# Nanobody design against a Luteibacter tetratricopeptide repeat protein

The target was a tetratricopeptide repeat-containing protein, or possibly one domain of it, from an unclassified Luteibacter.

Target sequence: MSTEPFVIDALRAISHDTIALVRLFEAGNYEDAAHCARRIVTLAHDARLMRVWSAAIVVQTTLARDDRAMPHPVDAGVVGLVEEVERASAALDSDSPGDDGPSPLHRESDLHITSF

Starting binder, a 126-residue nanobody (VHH): QVQLQESGGGLVAAGGSLRLSCAASGNIFLIVEMGWYRQAPGKERELVASIDPDGITKYADSVKGRFTISRDNAKNTVYLAMASLKPEDTAVYYCAAGTLRGYAFRPPGADGMDYWGQGTQVTVSS

Backbone model:
């Protein structure tokens, strides 16, 4: 299986879990939101989406705290995660299928999930 | 860039049924929510039905029990099954799609949809 279908499937799953995380966070269910963040960390790492992975780690760490101030700082972390997921998804669109779809991970190697 | 293409509109007698389809193309990975809006002459555009990533649906009160929204994720297509159609259902029906950003940062009460189709006419004759 080529890496592009794997990355596409991973981003679809990450987007689903990010929506669930936002919904749970707004409902005050921080424990289940943290479970969503944990799944995103694993999916992003396995797909080598390092910027998404890093943003998800921030959210996971913030949600592990038992602090009432959490709504405000976690809001910023959730915003960052959403932005990185959108950035990664938008990079897939820049590769109109020339042969059989966007090429994952190619050229840009490390340090960022990117998507170029 | 996401493009939305509606189909299935037309003329139908009151009490009849129609099924609208909306196919999404382009960077469909940006889409997390899809829905249908309608605009009758002289009225503002209104939500008819929407479906979110978990399959949770919302309906306008005027269509509950008569219309059903569904989504085929494999085809990136949303459907609106309309039954028991009435002349007041006559309108242009627009498909709309929301992104993760639009969903996550939507102000309360805003529709939050980022992409819109060109619309398909539904006319219900008495």
């Amino acid at each position: 299986m080529s890496t592009e279908p794997f990355v596409i499937d991973a981003l679809r799953a990450i987007s689903h879990d990010t929506i669930a995380l936002v919904r749970l966070f707004e409902a005050g269910n921080y424990e289940d939101a943290a479970h969503c963040a944990r799944r995103i960390v694993t999916l992003a790492h396995d797909a080598r989406l390092m910027r998404v992975w890093s943003a998800a780690i921030v959210v996971q760490t913030t949600l592990a705290r038992d602090d009432r101030a959490m709504p405000h700082p976690v809001d910023a972390g959730v915003v960052g995660l959403v932005e990185e997921v959108e950035r990664a998804s938008a990079a897939l669109d820049s590769d109109s299928p020339g042969d059989d779809g966007p090429s994952p991970l190619h050229r840009e190697s490390d340090l960022h999930i990117t998507s170029f | 860039q996401v493009q939305l293409q509606e189909s299935g509109g037309g003329l139908v007698a009151a009490g009849g049924s129609l099924r609208l389809s909306c196919a999404a193309s382009g960077n469909i990975f940006l889409i997390v929510e899809m829905g249908w809006y309608r605009q009758a002459p002289g009225k503002e555009r209104e939500l008819v039905a929407s479906i979110d990533p978990d399959g949770i649906t919302k309906y306008a009160d005027s269509v509950k029990g008569r219309f059903t929204i569904s989504r085929d994720n494999a085809k990136n297509t949303v459907y609106l099954a309309m039954a028991s159609l009435k002349p007041e259902d006559t309108a242009v029906y627009y498909c709309a799609a929301g992104t993760l950003r639009g969903y996550a940062f939507r102000p309360p009460g805003a529709d939050g949809m980022d992409y819109w189709g060109q619309g398909t006419q539904v006319t219900v004759s008495s």

The site lay on target helices and combined a hydrophobic patch (I19, V22, V79, V82, V85) with basic residues (R12, R23) and acidic ones (E83, E86, D93). Numbering is sequential along each chain and follows no antibody scheme.

All structures and binding effects here were computed, not measured. Each step made one substitution in the best design so far, called the reference.

## Step 1. N27R

N27, in the binder's CDR1, rested against target D93. Carrying N27R, the binder was predicted to be about unchanged in binding, and the starting design remained the reference. The arginine reached target A90 as well as D93, but formed no salt bridge, which may explain why its charge added little.

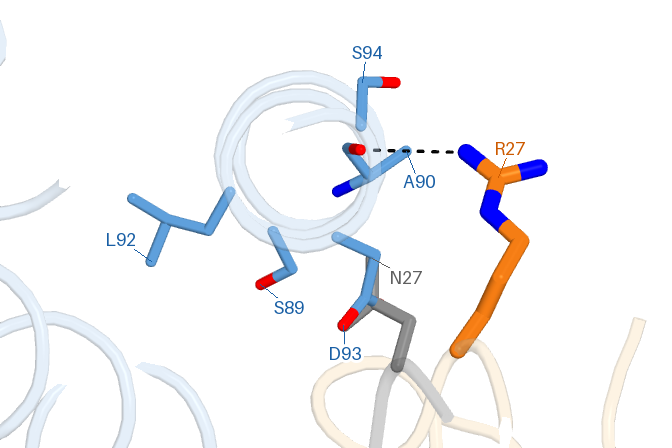
N27R, with the old side chain in gray, the new one in orange, and target residues including A90 and D93 in blue. Dashes in these pictures mark polar contacts in a single prediction; the discussion ignores those that don't recur across predictions.

## Step 2. A104D

Binder A104, in CDR3, sat against target V22. The A104D change was predicted to hurt binding severely and was dropped. The variant could not be placed reliably on the target. A carboxylate beside valine would probably have lost water without gaining a polar partner.

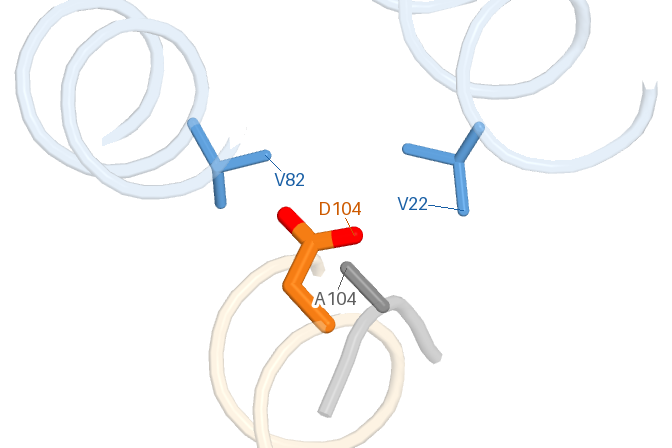
A104D laid onto the earlier design's pose, with target V22 and V82.

## Step 3. F29Q

The ring of F29, in CDR1, touched target R12, S89 and L92. The F29Q variant was expected to be about as able to bind as the reference and was not kept. In a shifted pose, glutamine contacted target L92 and D93, with a backbone hydrogen bond to D93. These interactions may have offset the loss of the ring.

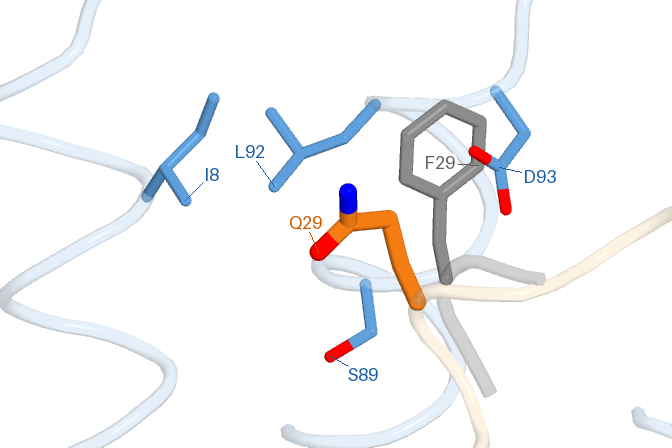
F29Q, with the old binder laid onto the new pose near target I8, S89, L92 and D93.

## Step 4. R101L

R101, in CDR3, formed a salt bridge with target E83 and lay against E86, to which it also made a backbone hydrogen bond. R101L probably left the binder holding the target less tightly, according to the prediction, and was discarded. No dependable pose emerged, but leucine presumably could not replace a positive charge beside these glutamates.

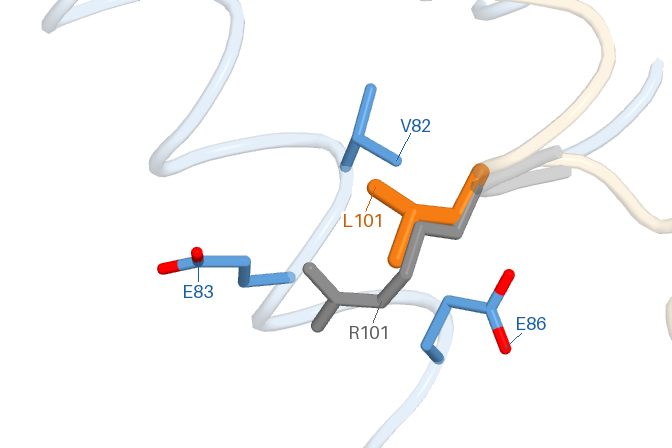
R101L beside target V82, E83 and E86.

## Step 5. L30S

L30, in CDR1, leaned on target S89. Against the reference, L30S was computed to be roughly equivalent and was not adopted. Serine only grazed target E86 and S89. As the pose moved, binder D54 traded its salt bridge with target R23 for contact with H16, and binder F105 reached target V22. The gains and losses may have balanced.

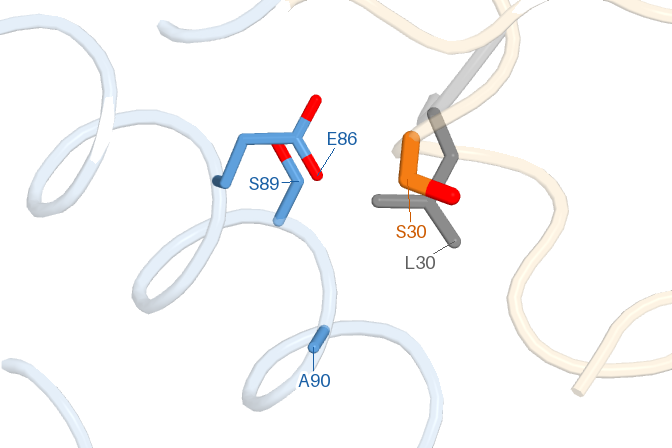
L30S with target E86, S89 and A90.

## Step 6. P53N

P53, in CDR2, lay against target I19. With P53N, the binder was essentially unchanged in modelled binding, so the reference stood. The pose shifted and asparagine found no lasting partner, suggesting that the proline's contact had contributed little.

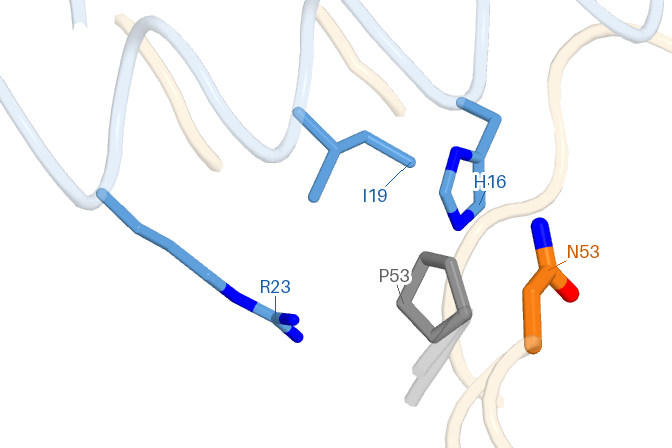
P53N with target H16, I19 and R23.

## Step 7. L30F

This substitution put an aromatic ring in place of binder L30, which touched target S89. The L30F change hurt predicted binding and was rejected. The variant's placement was uncertain. Since the smaller serine had been tolerated, the ring may have been too bulky to fit against the helix.

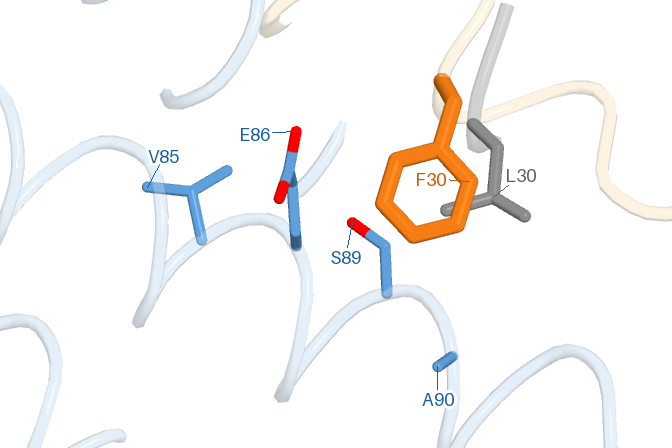
L30F near target V85, E86, S89 and A90.

## Step 8. D52W

D52, in CDR2, made a salt bridge with target R23. The D52W variant was expected to be less able to bind, and aspartate stayed. There was no trustworthy pose to inspect. Loss of the charge pair, the bulk of tryptophan, or both could have been responsible.

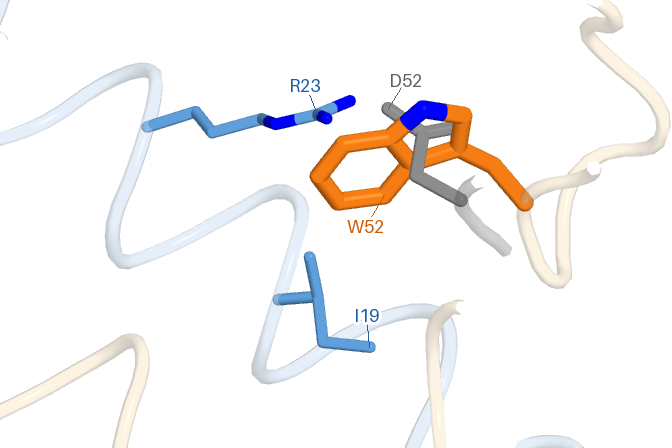
D52W beside target I19 and R23.

## Step 9. F29L

Binder F29, in contact with target R12, S89 and L92, was replaced by leucine. In the prediction, F29L left the binder gripping the target more tightly, and it became the reference. The pose adjusted, and leucine kept those partners while adding target I8. A branched hydrophobic side chain seemed to suit I8 and L92 better than either a flat ring or polar glutamine.

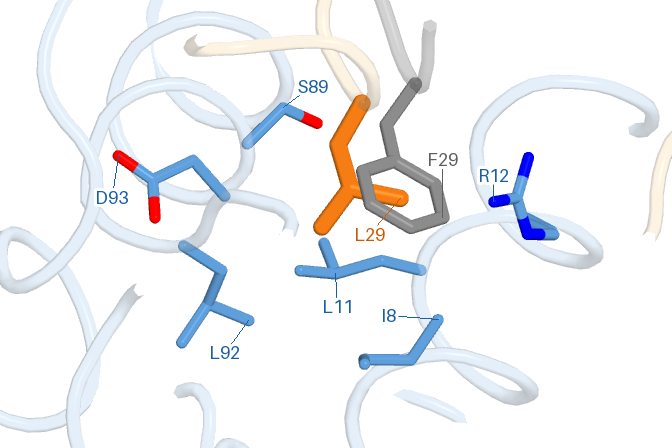
F29L among target residues including I8, R12, S89 and L92.

## Step 10. P53D

Aspartate replaced binder P53, which rested on target I19. Against the reference, P53D was computed to bind more strongly, and it was carried forward with F29L.

In a shifted pose, D53 made a salt bridge and a backbone hydrogen bond with target R12, and both touched and hydrogen-bonded to target H16. Binder L100 gained contact with target S15, while binder L29 left R12 and binder D54 lost a hydrogen bond to H16. Similarly sized asparagine had been neutral here, so the negative charge probably mattered, although that earlier test preceded F29L.

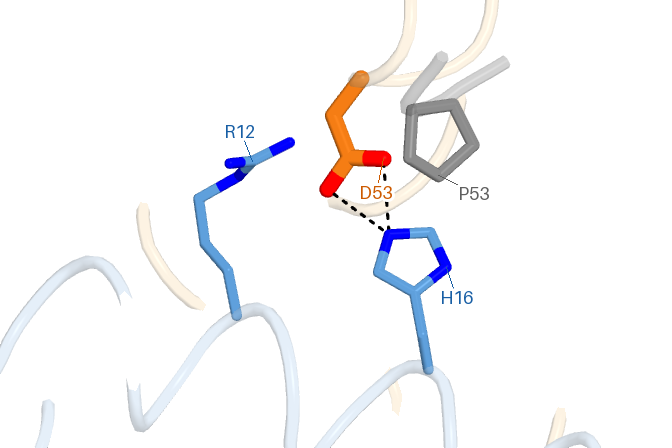
P53D, with the old binder laid onto the new pose beside target R12 and H16.

## Step 11. R101L

In the updated reference, binder R101 touched target V82 and formed its salt bridge with E86. Carrying R101L, the binder was predicted to be greatly impaired in binding, and arginine was retained. Again the variant had no reliable pose. The arginine's partner had changed since step 4, suggesting that the acidic patch as a whole favored a positive charge.

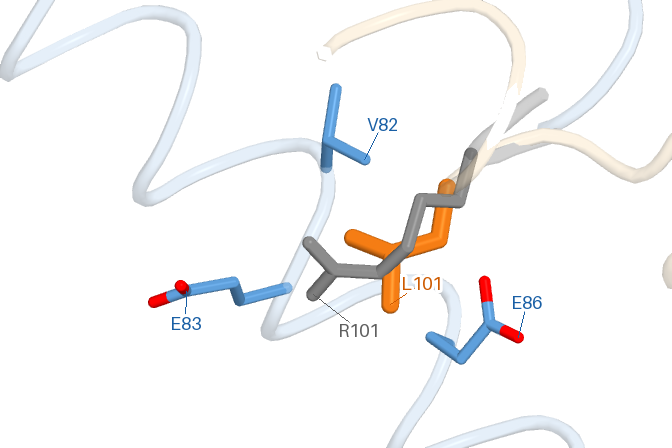
R101L with target V82, E83 and E86.

## Step 12. L30K

Binder L30 now lay against target E86 and S89. The L30K change was computed to hurt binding badly and was not kept. Lysine merely brushed target E86 and D93. The binder moved, bringing its N27 and L29 onto target D93, but its D53 lost the salt bridge to target R12 and the hydrogen bond to H16, and its L100 left target S15. Nearby acids did not secure a salt bridge for lysine, and the cost probably came from disruption elsewhere.

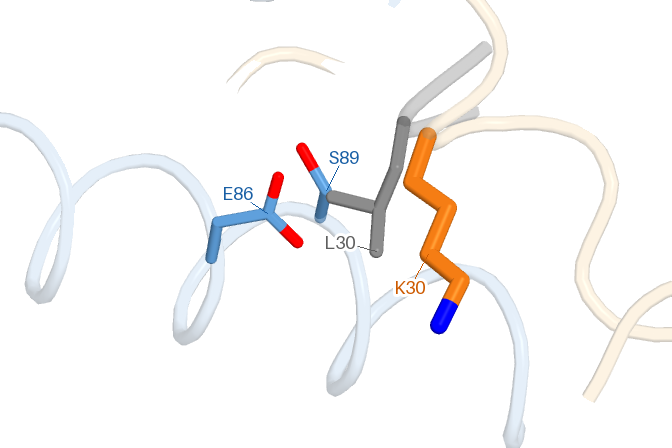
L30K beside target E86 and S89.

## Step 13. F105L

F105, in CDR3, covered target V78, V79 and V82. The F105L variant was expected to bind about equally well, and phenylalanine stayed. Leucine touched the same valines, while binder L29 gained target R12 and lost L92. This patch apparently needed hydrophobic cover, but not specifically a ring.

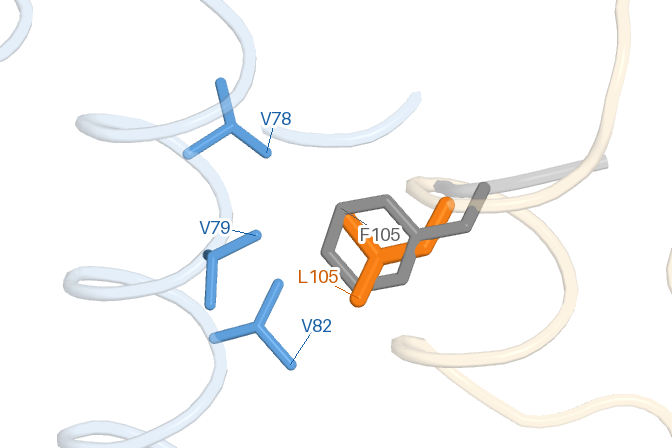
F105L with target V78, V79 and V82.

## Step 14. L100P

L100, in CDR3, nestled among target S15, T18, I19, V82 and V85. As modelled, L100P left the binder attached far less tightly, and it was discarded. No convincing pose was found. Proline is shorter and restricts the backbone, so it may have both underfilled this space and distorted the loop.

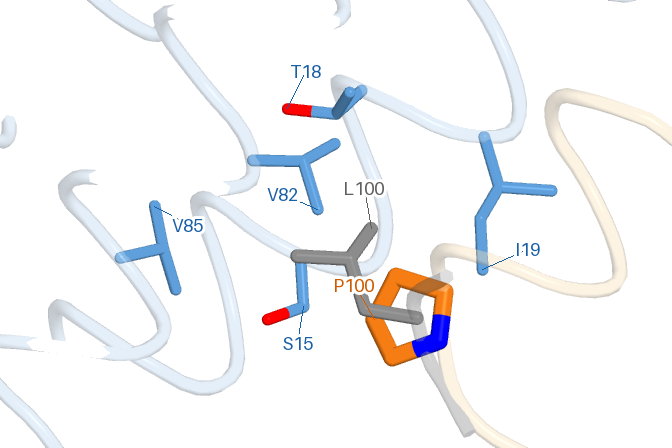
L100P laid onto the earlier design's pose, with target S15, T18, I19, V82 and V85.

## Step 15. N27Q

Binder N27 now only skimmed target A90 and D93. Against the reference, N27Q was predicted to be far weaker and was rejected. Glutamine settled on D93 and the pose changed. Binder L29 moved from target S89 to D93, binder R101 exchanged packing on target V82 for E86, and binder L100 lost target S15. Arginine had been tolerated in the starting design, so length alone was an unlikely cause; the newer pose may have been more sensitive here.

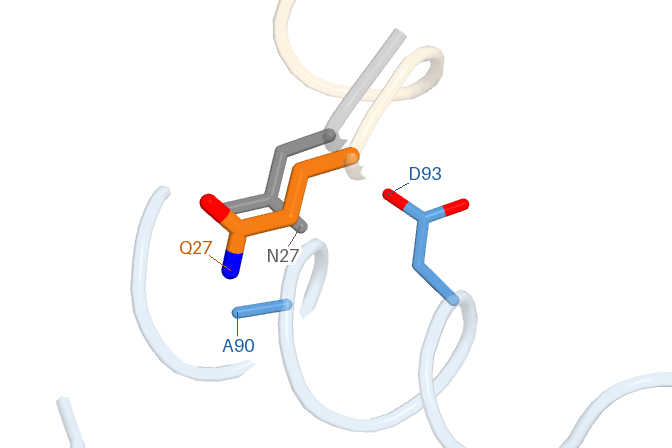
N27Q beside target A90 and D93.

## Step 16. P108G

P108, in CDR3, had no persistent contact with the target. Carrying P108G, the binder was heavily impaired in computed binding, so proline remained. Glycine found no lasting contact either, but the pose shifted. Binder D53 lost its salt bridge to target R12, and binder D54 took over its hydrogen bonding to H16. Binder R101 leaned on target E86 instead of V82. Proline had probably held CDR3 in a shape that flexible glycine could not maintain.

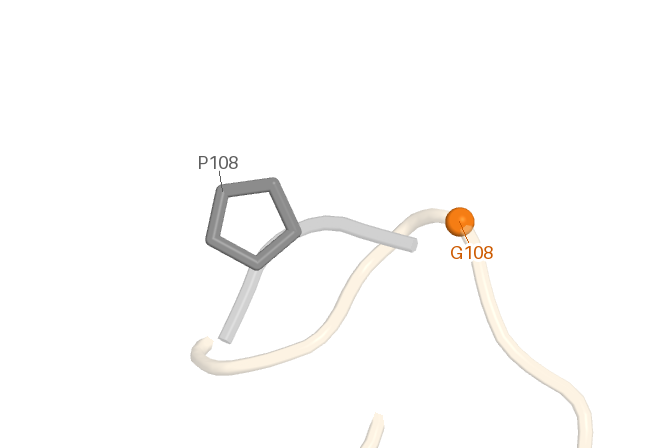
P108G, with the old binder laid onto the new pose and no target residue close enough to draw.

## Step 17. V32I

V32, in CDR1, touched target I19. The V32I variant was expected to be better able to bind, and it joined F29L and P53D in the reference. Isoleucine kept I19 and also reached target H16. Its extra carbon likely filled a small gap without disturbing the pose.

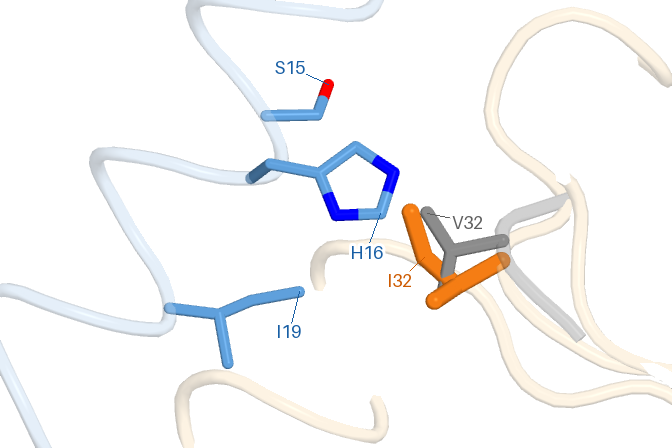
V32I with target S15, H16 and I19.

## Step 18. D54E

D54, in CDR2, formed a salt bridge with target R12. By prediction, D54E left the binder holding on about as tightly, and it was not adopted. Glutamate had no stable partner, and binder D53 lost its packing and backbone hydrogen bond with R12. The contacts did not explain why these losses cost so little, though the surviving D53 salt bridge may have sufficed.

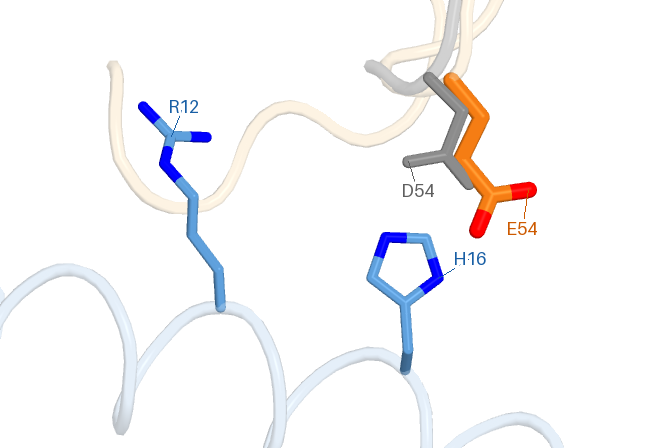
D54E beside target R12 and H16.

## The resulting design

The best design carried F29L, V32I and P53D. It was predicted to bind far better than the start, with moderate confidence in the modelled interface.

Final sequence: QVQLQESGGGLVAAGGSLRLSCAASGNILLIIEMGWYRQAPGKERELVASIDDDGITKYADSVKGRFTISRDNAKNTVYLAMASLKPEDTAVYYCAAGTLRGYAFRPPGADGMDYWGQGTQVTVSS

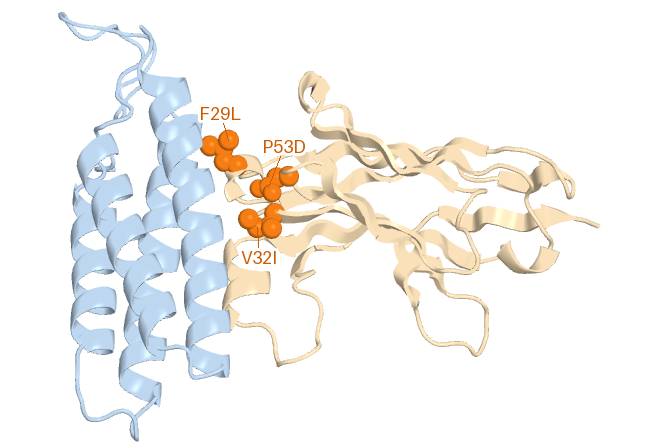
The whole final complex, with the target in pale blue, the binder in pale orange and side chains that differ from the start as orange spheres.

## What this target wanted from a binder

The predictions favored well-fitted hydrophobic side chains along the helices. Binder L100 sat among target S15, T18, I19, V82 and V85, and binder Y103 lay on I19. Leucine was preferred at binder position 29, against target I8 and L92, and isoleucine at 32, against target H16 and I19. Either phenylalanine or leucine served at 105, over target V78, V79 and V82.

They also favored complementary charges beside that core: aspartate at binder position 53 for target R12 and H16, and arginine at 101 for target E86. Binder D54 paired with R12 too, but that contact appeared dispensable.

At the interface, the predictions argued against an acid at binder position 104, proline at 100, leucine at 101, tryptophan at 52, and phenylalanine or lysine at 30. They also favored keeping binder N27 and P108. Both had little or no target contact when N27Q and P108G were tried, yet those substitutions shifted the pose and sharply weakened predicted binding.